Designing a helical minibinder against a bacterial MerR-type domain

A binder for this bacterial HTH merR-type domain-containing protein must cover a surface on which nonpolar and aromatic side chains lie among lysines, arginines and exposed backbone groups. Burying the nonpolar parts is generally favorable, but each polar group that loses its water along the way needs a new partner. All structures and outcomes described here are computed, and none has been measured.

Target sequence: MNQNDFKIGDLARATGTKVVTIRYYEKIGLLPPPGRSPGNYRSYNKAALDRLRFIRRCRGLGFPLDQIRELLDLAADVARPCAEVDAITATHLQEVERKIADLKALAAELRQISQTCTGGGTISNCRILNAMTSD

Starting binder sequence: RSARELRERRAMAKFMVANLKEYIKEIKDAQKDIKKLKKQLKAAGNKDADLKQALKDKKEALKYLKKDFKASQREMAEFLASL

The two are predicted to dock like this:
């Protein structure tokens, strides 16, 4: 069974993560310490790959590192109350739902432009541009 | 950027410097180990299979340490350019 089968560069390529970021995640405890080859360079197994893919997915969804740490810590502590996991998840669900609502509103405005803006309207009256520049 | 994102960015910047210093130390240590292993192997008449394998392993480690160091230098340069 392959226990330590990836070099840090392989892990970086497989996950789209910079080498320095992987080492930083090790420093701050998001990734466990890696294994070592007989020559004493970093070696990573499938578990490390899967964990980094999870971290990357969470980052892509907008989770900050401190929330990802909380989720990873909760997964490791099987005695932790479900209410605590629910609270952390609910906070991030609210953020995701807000982004979904914003995207739905944008889609509605784009559909409106596709149906009605056939060549005569002005950009200054465009609700989509106003919504996009509001933040 | 949020205050949380700024804290993360500052922590990463500080780590990038420490990380490059750590690579330099790891490379120097590997080079020293290789020199020691070459002397030990020569003293054993180049016949010690364990020393041959240890030397091969350390040379491979040094190769990847140097590759990773160069990648980290490029990543730091890219980070500084983004400031």
């Amino acid at each position: 069974m392959n226990q330590n089968d990836f070099k840090i560069g392989d892990l970086a390529r497989a996950t789209g993560t910079k080498v320095v970021t992987i080492r930083y995640y090790e420093k701050i405890g998001l990734l466990p310490p890696p294994g070592r080859s007989p020559g004493n360079y970093r070696s990573y197994n499938k578990a490390a790959l899967d964990r980094l893919r999870f971290i990357r997915r969470c980052r892509g969804l907008g989770f900050p590192l401190d929330q990802i740490r909380e989720l990873l810590d909760l997964a490791a502590d099987v005695a932790r109350p479900c209410a605590e996991v629910d609270a952390i998840t609910a906070t991030h669900l609210q953020e995701v739902e807000r982004k979904i609502a914003d995207l739905k509103a944008l889609a509605a405005e784009l559909r409106q432009i596709s149906q009605t803006c056939t060549g005569g309207g002005t950009i200054s009256n465009c609700r989509i541009l106003n919504a996009m520049t509001s933040d | 950027r949020s205050a949380r994102e700024l804290r993360e960015r500052r922590a990463m910047a500080k780590f990038m410097v420490a990380n490059l210093k750590e690579y330099i130390k790891e490379i120097k240590d590997a080079q020293k180990d290789i020199k020691k292993l070459k002397k030990q192997l020569k003293a054993a008449g180049n016949k010690d299979a364990d020393l041959k394998q240890a030397l091969k392993d350390k040379k491979e480690a040094l190769k990847y340490l140097k590759k990773d160091f160069k990648a980290s230098q490029r990543e730091m340069a890219e980070f500084l350019a983004s400031l």

The binder has 83 residues and meets the target with two helices. Helix 1 runs from target residues R59 and P64 to D66 across the target helix that carries V20, R23, Y24 and K27. Helix 2 passes the target's P38 and G39 loop, then Y41, K7 and I8, and reaches K18 to V20. Each step mutates the running best, which at first is the starting design.

Step 1. R4V and F15M alter helix 1 together. Binder R4 rests against target P64 and forms a salt bridge with D66, while binder F15 lies among target V20, R23, Y24 and K27. The two changes greatly decrease the binder's predicted affinity, and neither is kept. No reliable bound arrangement emerges, so there are no new contacts to inspect. The cause could be the loss of the charge pair, the exchange of a rigid ring for a flexible chain, or both.

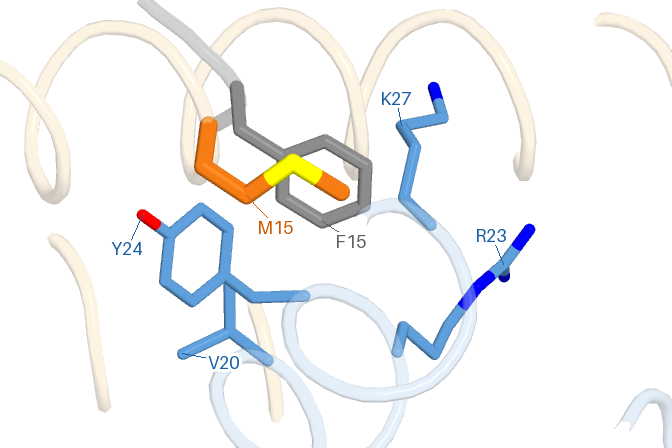
The F15M site with target V20, R23, Y24 and K27, showing the old side chain in gray, the new one in orange and target residues in blue. Dashes in these pictures mark polar contacts in a single prediction; the discussion ignores those that don't recur across predictions.

Step 2. D68G removes a helix 2 side chain that touches target I8. The predicted verdict is a large loss, and the starting design stays. The variant cannot be placed on the target with confidence. Glycine makes the backbone more flexible and is poorly suited to the middle of a helix, so the damage may come from a less stable helix 2 as well as from the missing side chain.

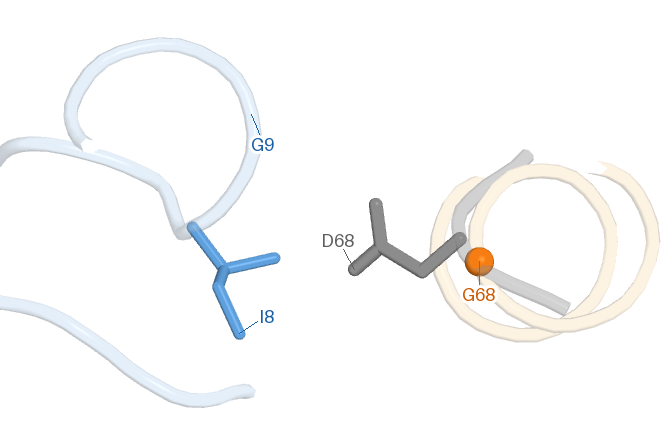
The D68G site with target I8 and G9.

Step 3. Y64L replaces a helix 2 tyrosine that lies against target K7, and L83Q changes the binder's last residue, which has no lasting contact with the target. With both mutations, the binder is predicted to hold the target more firmly, and this variant becomes the running best. L64 touches target Y41 as well as K7, while Q83 remains free. Binder D68 leaves target I8 and now hydrogen bonds to Y41, and binder E75 no longer packs against target V19. The smaller leucine may let helix 2 settle against the Y41 ring, although its effect cannot be separated from that of L83Q.

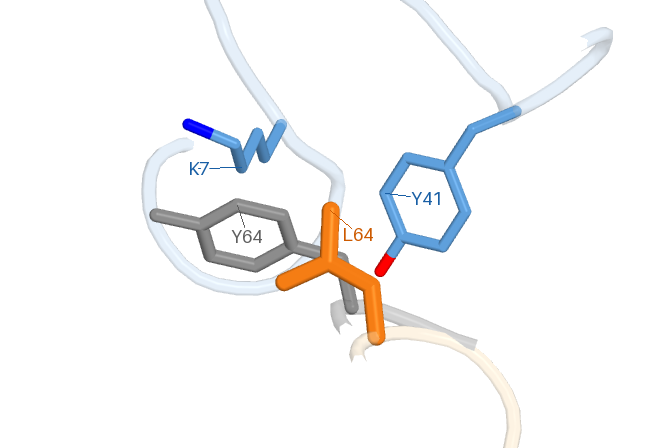
The Y64L site with target K7 and Y41.

Step 4. F15W enlarges the binder ring that sits among target V20, R23, Y24 and K27, and E22S shortens a helix 1 glutamate that only grazes target R23. The pair seems to do little to predicted binding and is not carried forward. W15 still lies against R23, Y24 and K27 and donates a hydrogen bond to the V20 backbone, while S22 hydrogen bonds to R23. The site apparently has room for a larger aromatic group. The new hydrogen bonds may simply replace bonds to water, or the two mutations may offset each other.

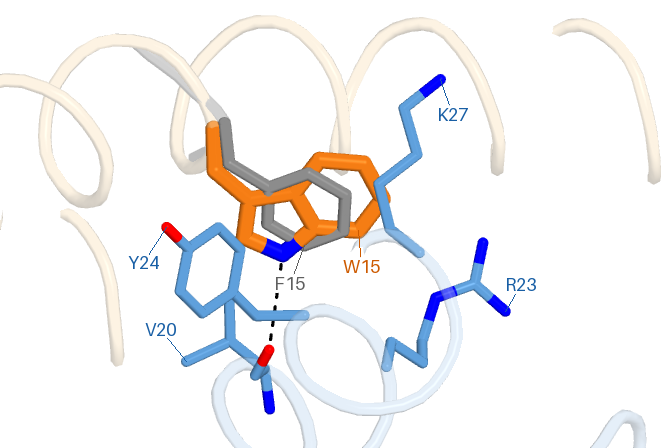
The F15W site with target V20, R23, Y24 and K27.

Step 5. L6R puts a positive charge in place of a helix 1 leucine that has no regular target partner. The change leaves predicted affinity about the same, and L6 is retained. The arginine finds no partner either. This position probably faces solvent, where either residue can support a helix.

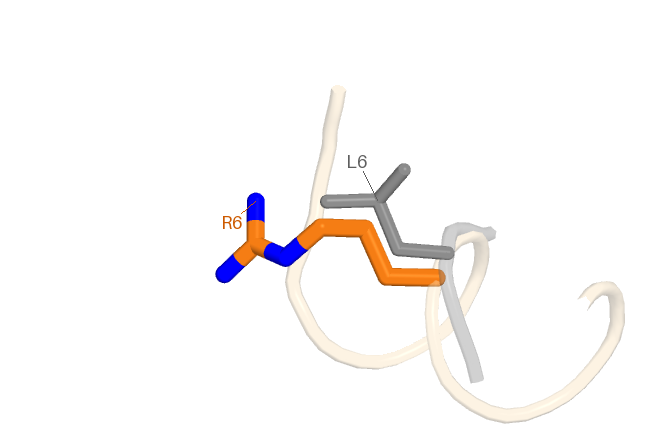
The L6R site, with no target residue near enough to be drawn.

Step 6. E8Q neutralizes a helix 1 glutamate that forms a salt bridge with target R59, touches L65 and accepts a hydrogen bond from the L65 backbone. The computed verdict is a loss, so E8 stays. Q8 remains against L65 but makes neither polar interaction, while binder E75 regains its packing against target V19. Because glutamine is nearly the same size as glutamate, the comparison suggests that the charged carboxylate is what matters here.

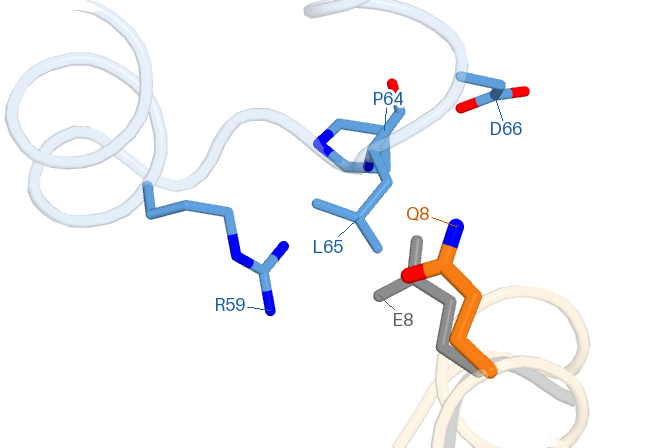
The E8Q site with target R59, P64, L65 and D66.

Step 7. A11E adds an acid to helix 1 where alanine brushes target Y24, and E78D shortens a helix 2 acid in marginal contact with target K18. With these mutations, the binder is expected to hold the target about as firmly as before, and the running best is unchanged. E11 still only skims Y24, and D78 has no persistent contact. Both positions seem too peripheral for these substitutions to count for much.

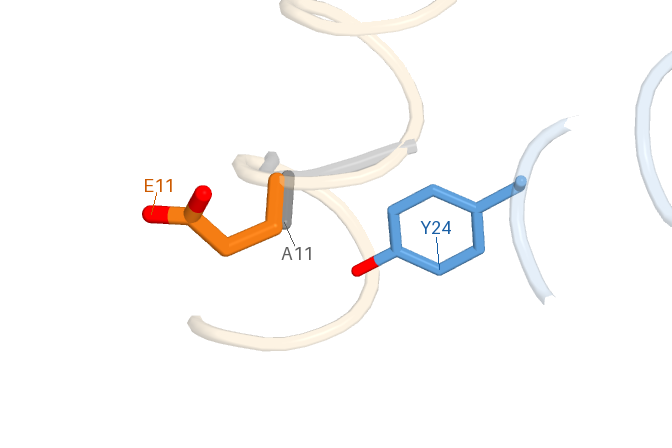
The A11E site with target Y24.

Step 8. N19S shortens a helix 1 asparagine that leans on target V20 and hydrogen bonds to R23. The change seems to hurt predicted binding and is dropped. S19 scarcely reaches either residue. Other contacts appear, with binder A11 against target Y24, binder Y23 hydrogen bonded to target R23 and binder E75 against target V19, but they do not make up the difference. Serine is polar too, yet it probably lacks the length to pack and hydrogen bond at once.

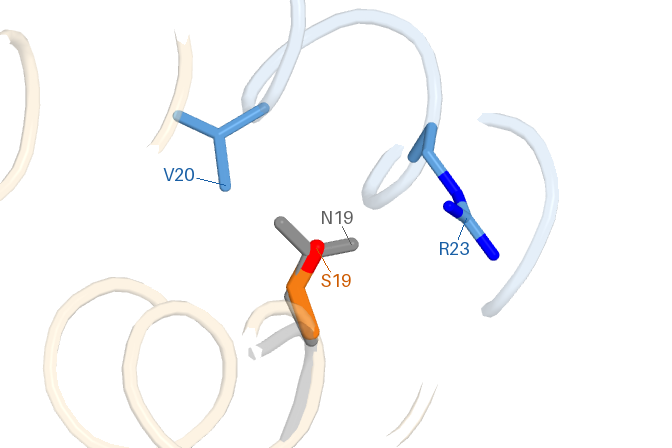
The N19S site with target V20 and R23.

Step 9. K58R exchanges one basic residue for another on helix 2, where lysine hydrogen bonds to the backbone of target G39. The change does not appreciably alter modelled affinity, and K58 is kept. R58 preserves the hydrogen bond and adds some packing against G39. A backbone carbonyl can accept a bond from either side chain, which likely makes these two long donors interchangeable.

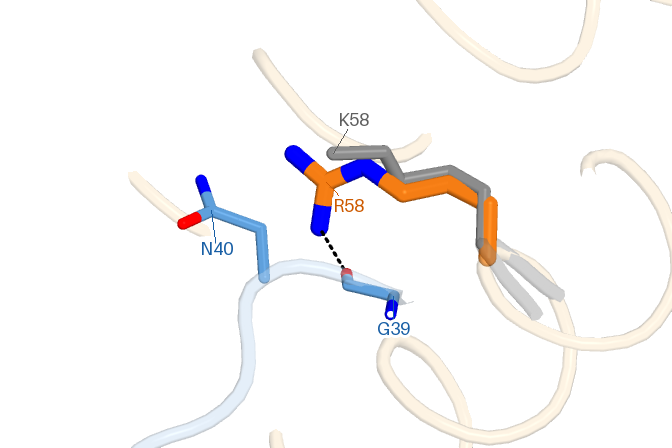
The K58R site with target G39 and N40.

Step 10. F15D substitutes a short acid for the helix 1 ring that contacts target V20, R23, Y24 and K27. The prediction is a large loss, and F15 remains. No dependable model of the complex results. Although R23 and K27 are positively charged, their hydrocarbon stems probably join V20 and Y24 in a largely nonpolar patch. Aspartate would cover little of that patch and would be costly to strip of water, whereas phenylalanine and tryptophan both offer it a broad face.

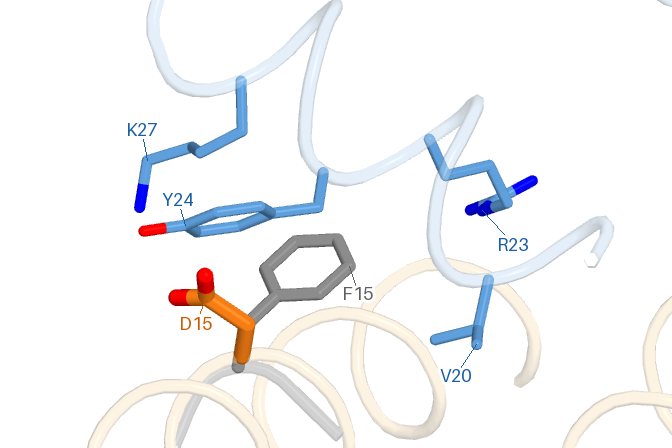
F15D laid onto the earlier design's pose, with target V20, R23, Y24 and K27.

Step 11. A61Y and D68L both change helix 2, where A61 sits against target G39, and D68 touches and hydrogen bonds to target Y41. With this pair, the binder is predicted to hold the target far less firmly, and both are discarded. Y61 hydrogen bonds to target R36 and lies against N40 and Y41, while L68 contacts I8 in place of Y41. Meanwhile binder Y23 parts from target R23, binder D57 from target P38, and binder K58 from the target G39 backbone. The bulky tyrosine may prop the helix away from the loop, but losing the aspartate's hydrogen bond could also be responsible.

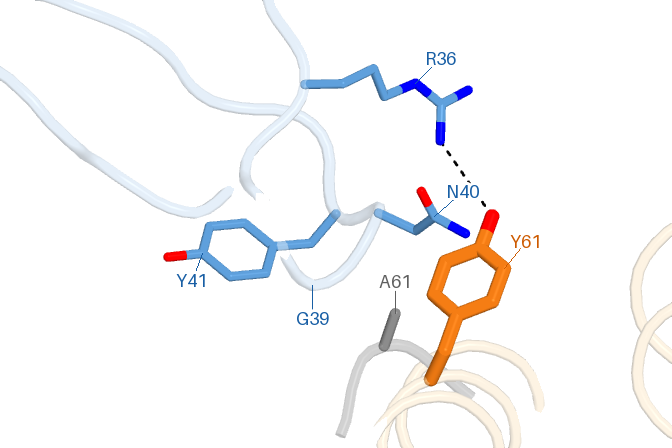
The A61Y site with target R36, G39, N40 and Y41.

Step 12. Y23F removes the hydroxyl from a helix 1 ring that rests on target R23. The change seems to help predicted binding, and the variant becomes the running best. F23 keeps the contact with R23, and binder E75 again packs against target V19. The tyrosine hydrogen bonds to R23 in the starting design but no longer does so after step 3, so removing its hydroxyl may spare the cost of partly burying an unpaired polar group. The contacts alone do not settle the reason, since the V19 packing also returns in steps 6 and 8.

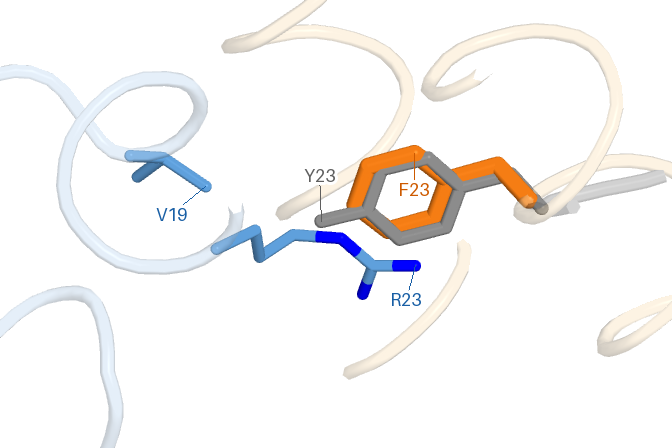
The Y23F site with target V19 and R23.

Step 13. E75R reverses the charge of a helix 2 glutamate that nestles against target K18, V19 and V20 and hydrogen bonds to the backbone of both valines. The change sharply decreases predicted affinity, so E75 is retained. The variant has no well-defined position on the target. These valines lie at the start of a target helix, where exposed backbone NH groups favor a negatively charged acceptor. Arginine cannot fill that role, and it may also be repelled by K18.

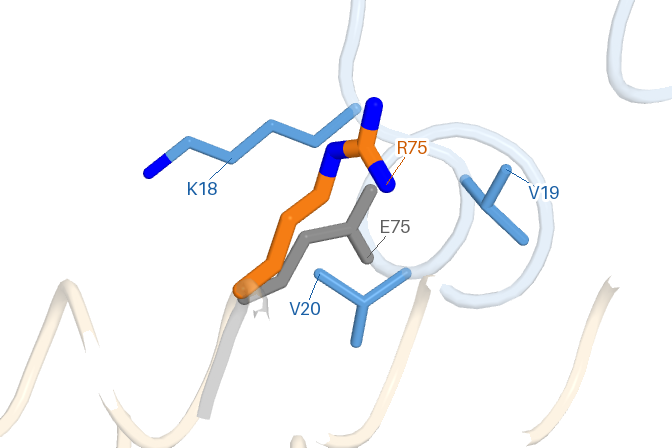
E75R laid onto the earlier design's pose, with target K18, V19 and V20.

Step 14. R4P replaces the helix 1 arginine that touches target P64 and D66 and forms a salt bridge with the latter. The computed verdict is neutral, and R4 stays. P4 makes only a glancing contact with P64, so the salt bridge appears dispensable, perhaps because it is exposed to water. Proline is also often tolerated in the first turn of a helix. This result points toward F15M as the likelier cause of the loss in step 1, though that step uses valine at position 4 and an earlier design.

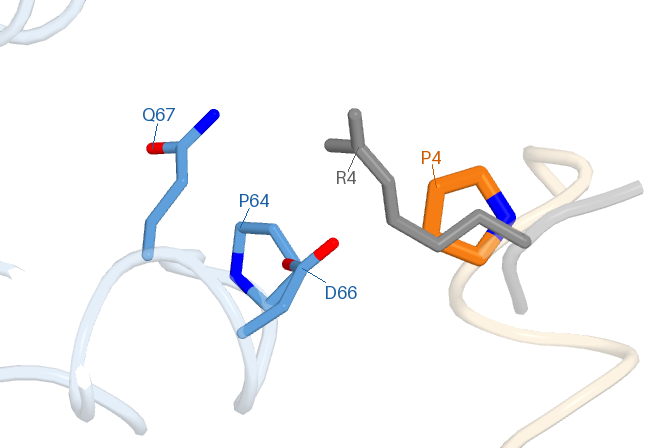
The R4P site with target P64, D66 and Q67.

Step 15. K70A trims a helix 2 lysine that makes no consistent contact with the target. With alanine there, the modelled binder holds the target about as firmly, and the mutation is not adopted. A70 also stays clear of the target. Elsewhere, binder R4 gains a salt bridge with target E95 and binder D68 touches target I8, with no evident net benefit. Position 70 probably lies outside the binding face, where a helix-favoring alanine is easily accepted.

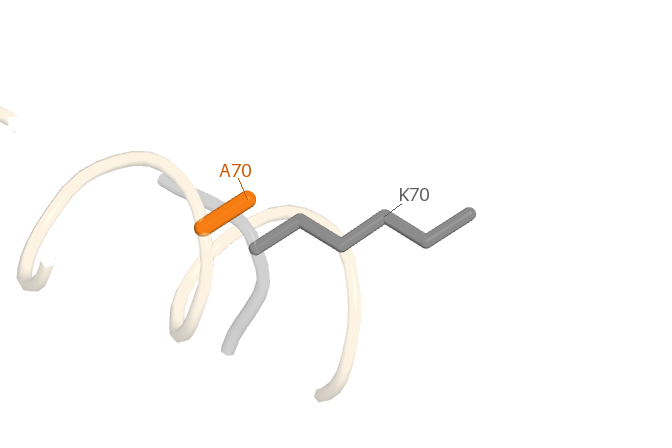
The K70A site, with no target residue near enough to be drawn.

Step 16. E8G and N19K change two polar residues of helix 1. E8 pairs with target R59 and bonds to the L65 backbone, though it lies near the like-charged D66, and N19 touches target V20 and hydrogen bonds to R23. Together the changes seem to hurt predicted binding severely, and neither is kept. No credible placement on the target is found. Glycine removes the carboxylate and may loosen the helix, while lysine would bring a positive charge close to R23. Steps 6 and 8 suggest that both positions are sensitive, so the loss cannot be assigned to just one.

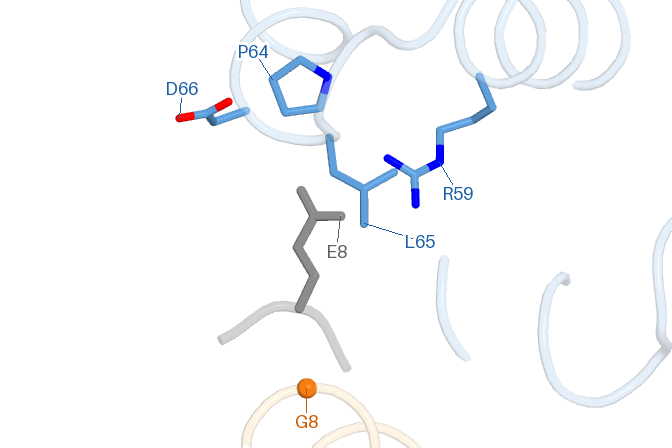
E8G laid onto the earlier design's pose, with target R59, P64, L65 and D66.

The best design overall comes from step 12 and carries Y23F, Y64L and L83Q. It is predicted to be a far better binder than the starting design, and its interface is modelled with confidence.

Final binder sequence: RSARELRERRAMAKFMVANLKEFIKEIKDAQKDIKKLKKQLKAAGNKDADLKQALKDKKEALKLLKKDFKASQREMAEFLASQ

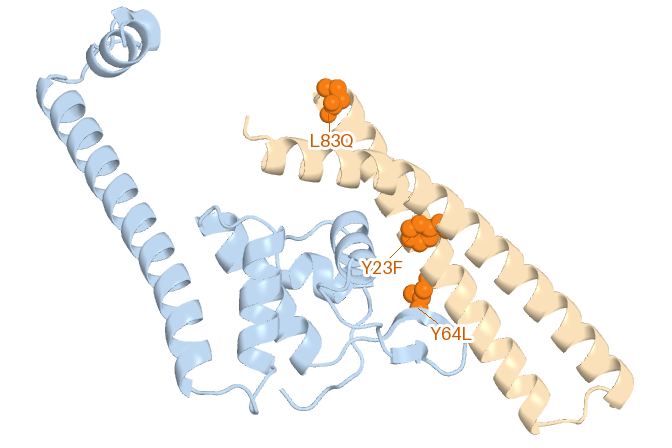
The whole final complex, with the target in pale blue, the binder in pale orange and the side chains that differ from the start as orange spheres.

The predictions favor an aromatic center supported by well-placed polar groups. On helix 1, they favor a broad ring at position 15 to cover target V20, R23, Y24 and K27, and phenylalanine over tyrosine at position 23, against target R23. Glutamate suits position 8, where it engages target R59 and the L65 backbone, and asparagine at position 19 has the reach for both V20 and R23. On helix 2, they favor glutamate at position 75 for the backbone of target V19 and V20, and either lysine or arginine at position 58 for the backbone of target G39. Around target G39 and Y41, the preferred binder combination is a small A61, a nonpolar L64 and a hydrogen-bonding D68, although the evidence for positions 61 and 64 comes only from paired mutations. Binder M12, M16, E26 and D57 also contact the target, but their importance is untested.

The predictions disfavor an acid at position 15, a positive charge at 75, loss of the charge at 8, a shorter side chain at 19, glycine at 68, and the combination of a bulky residue at 61 with leucine at 68. The substitutions tried at binder positions 4, 6, 11, 22, 70 and 78 make little apparent difference, so these are the likeliest places to vary the sequence without weakening predicted binding.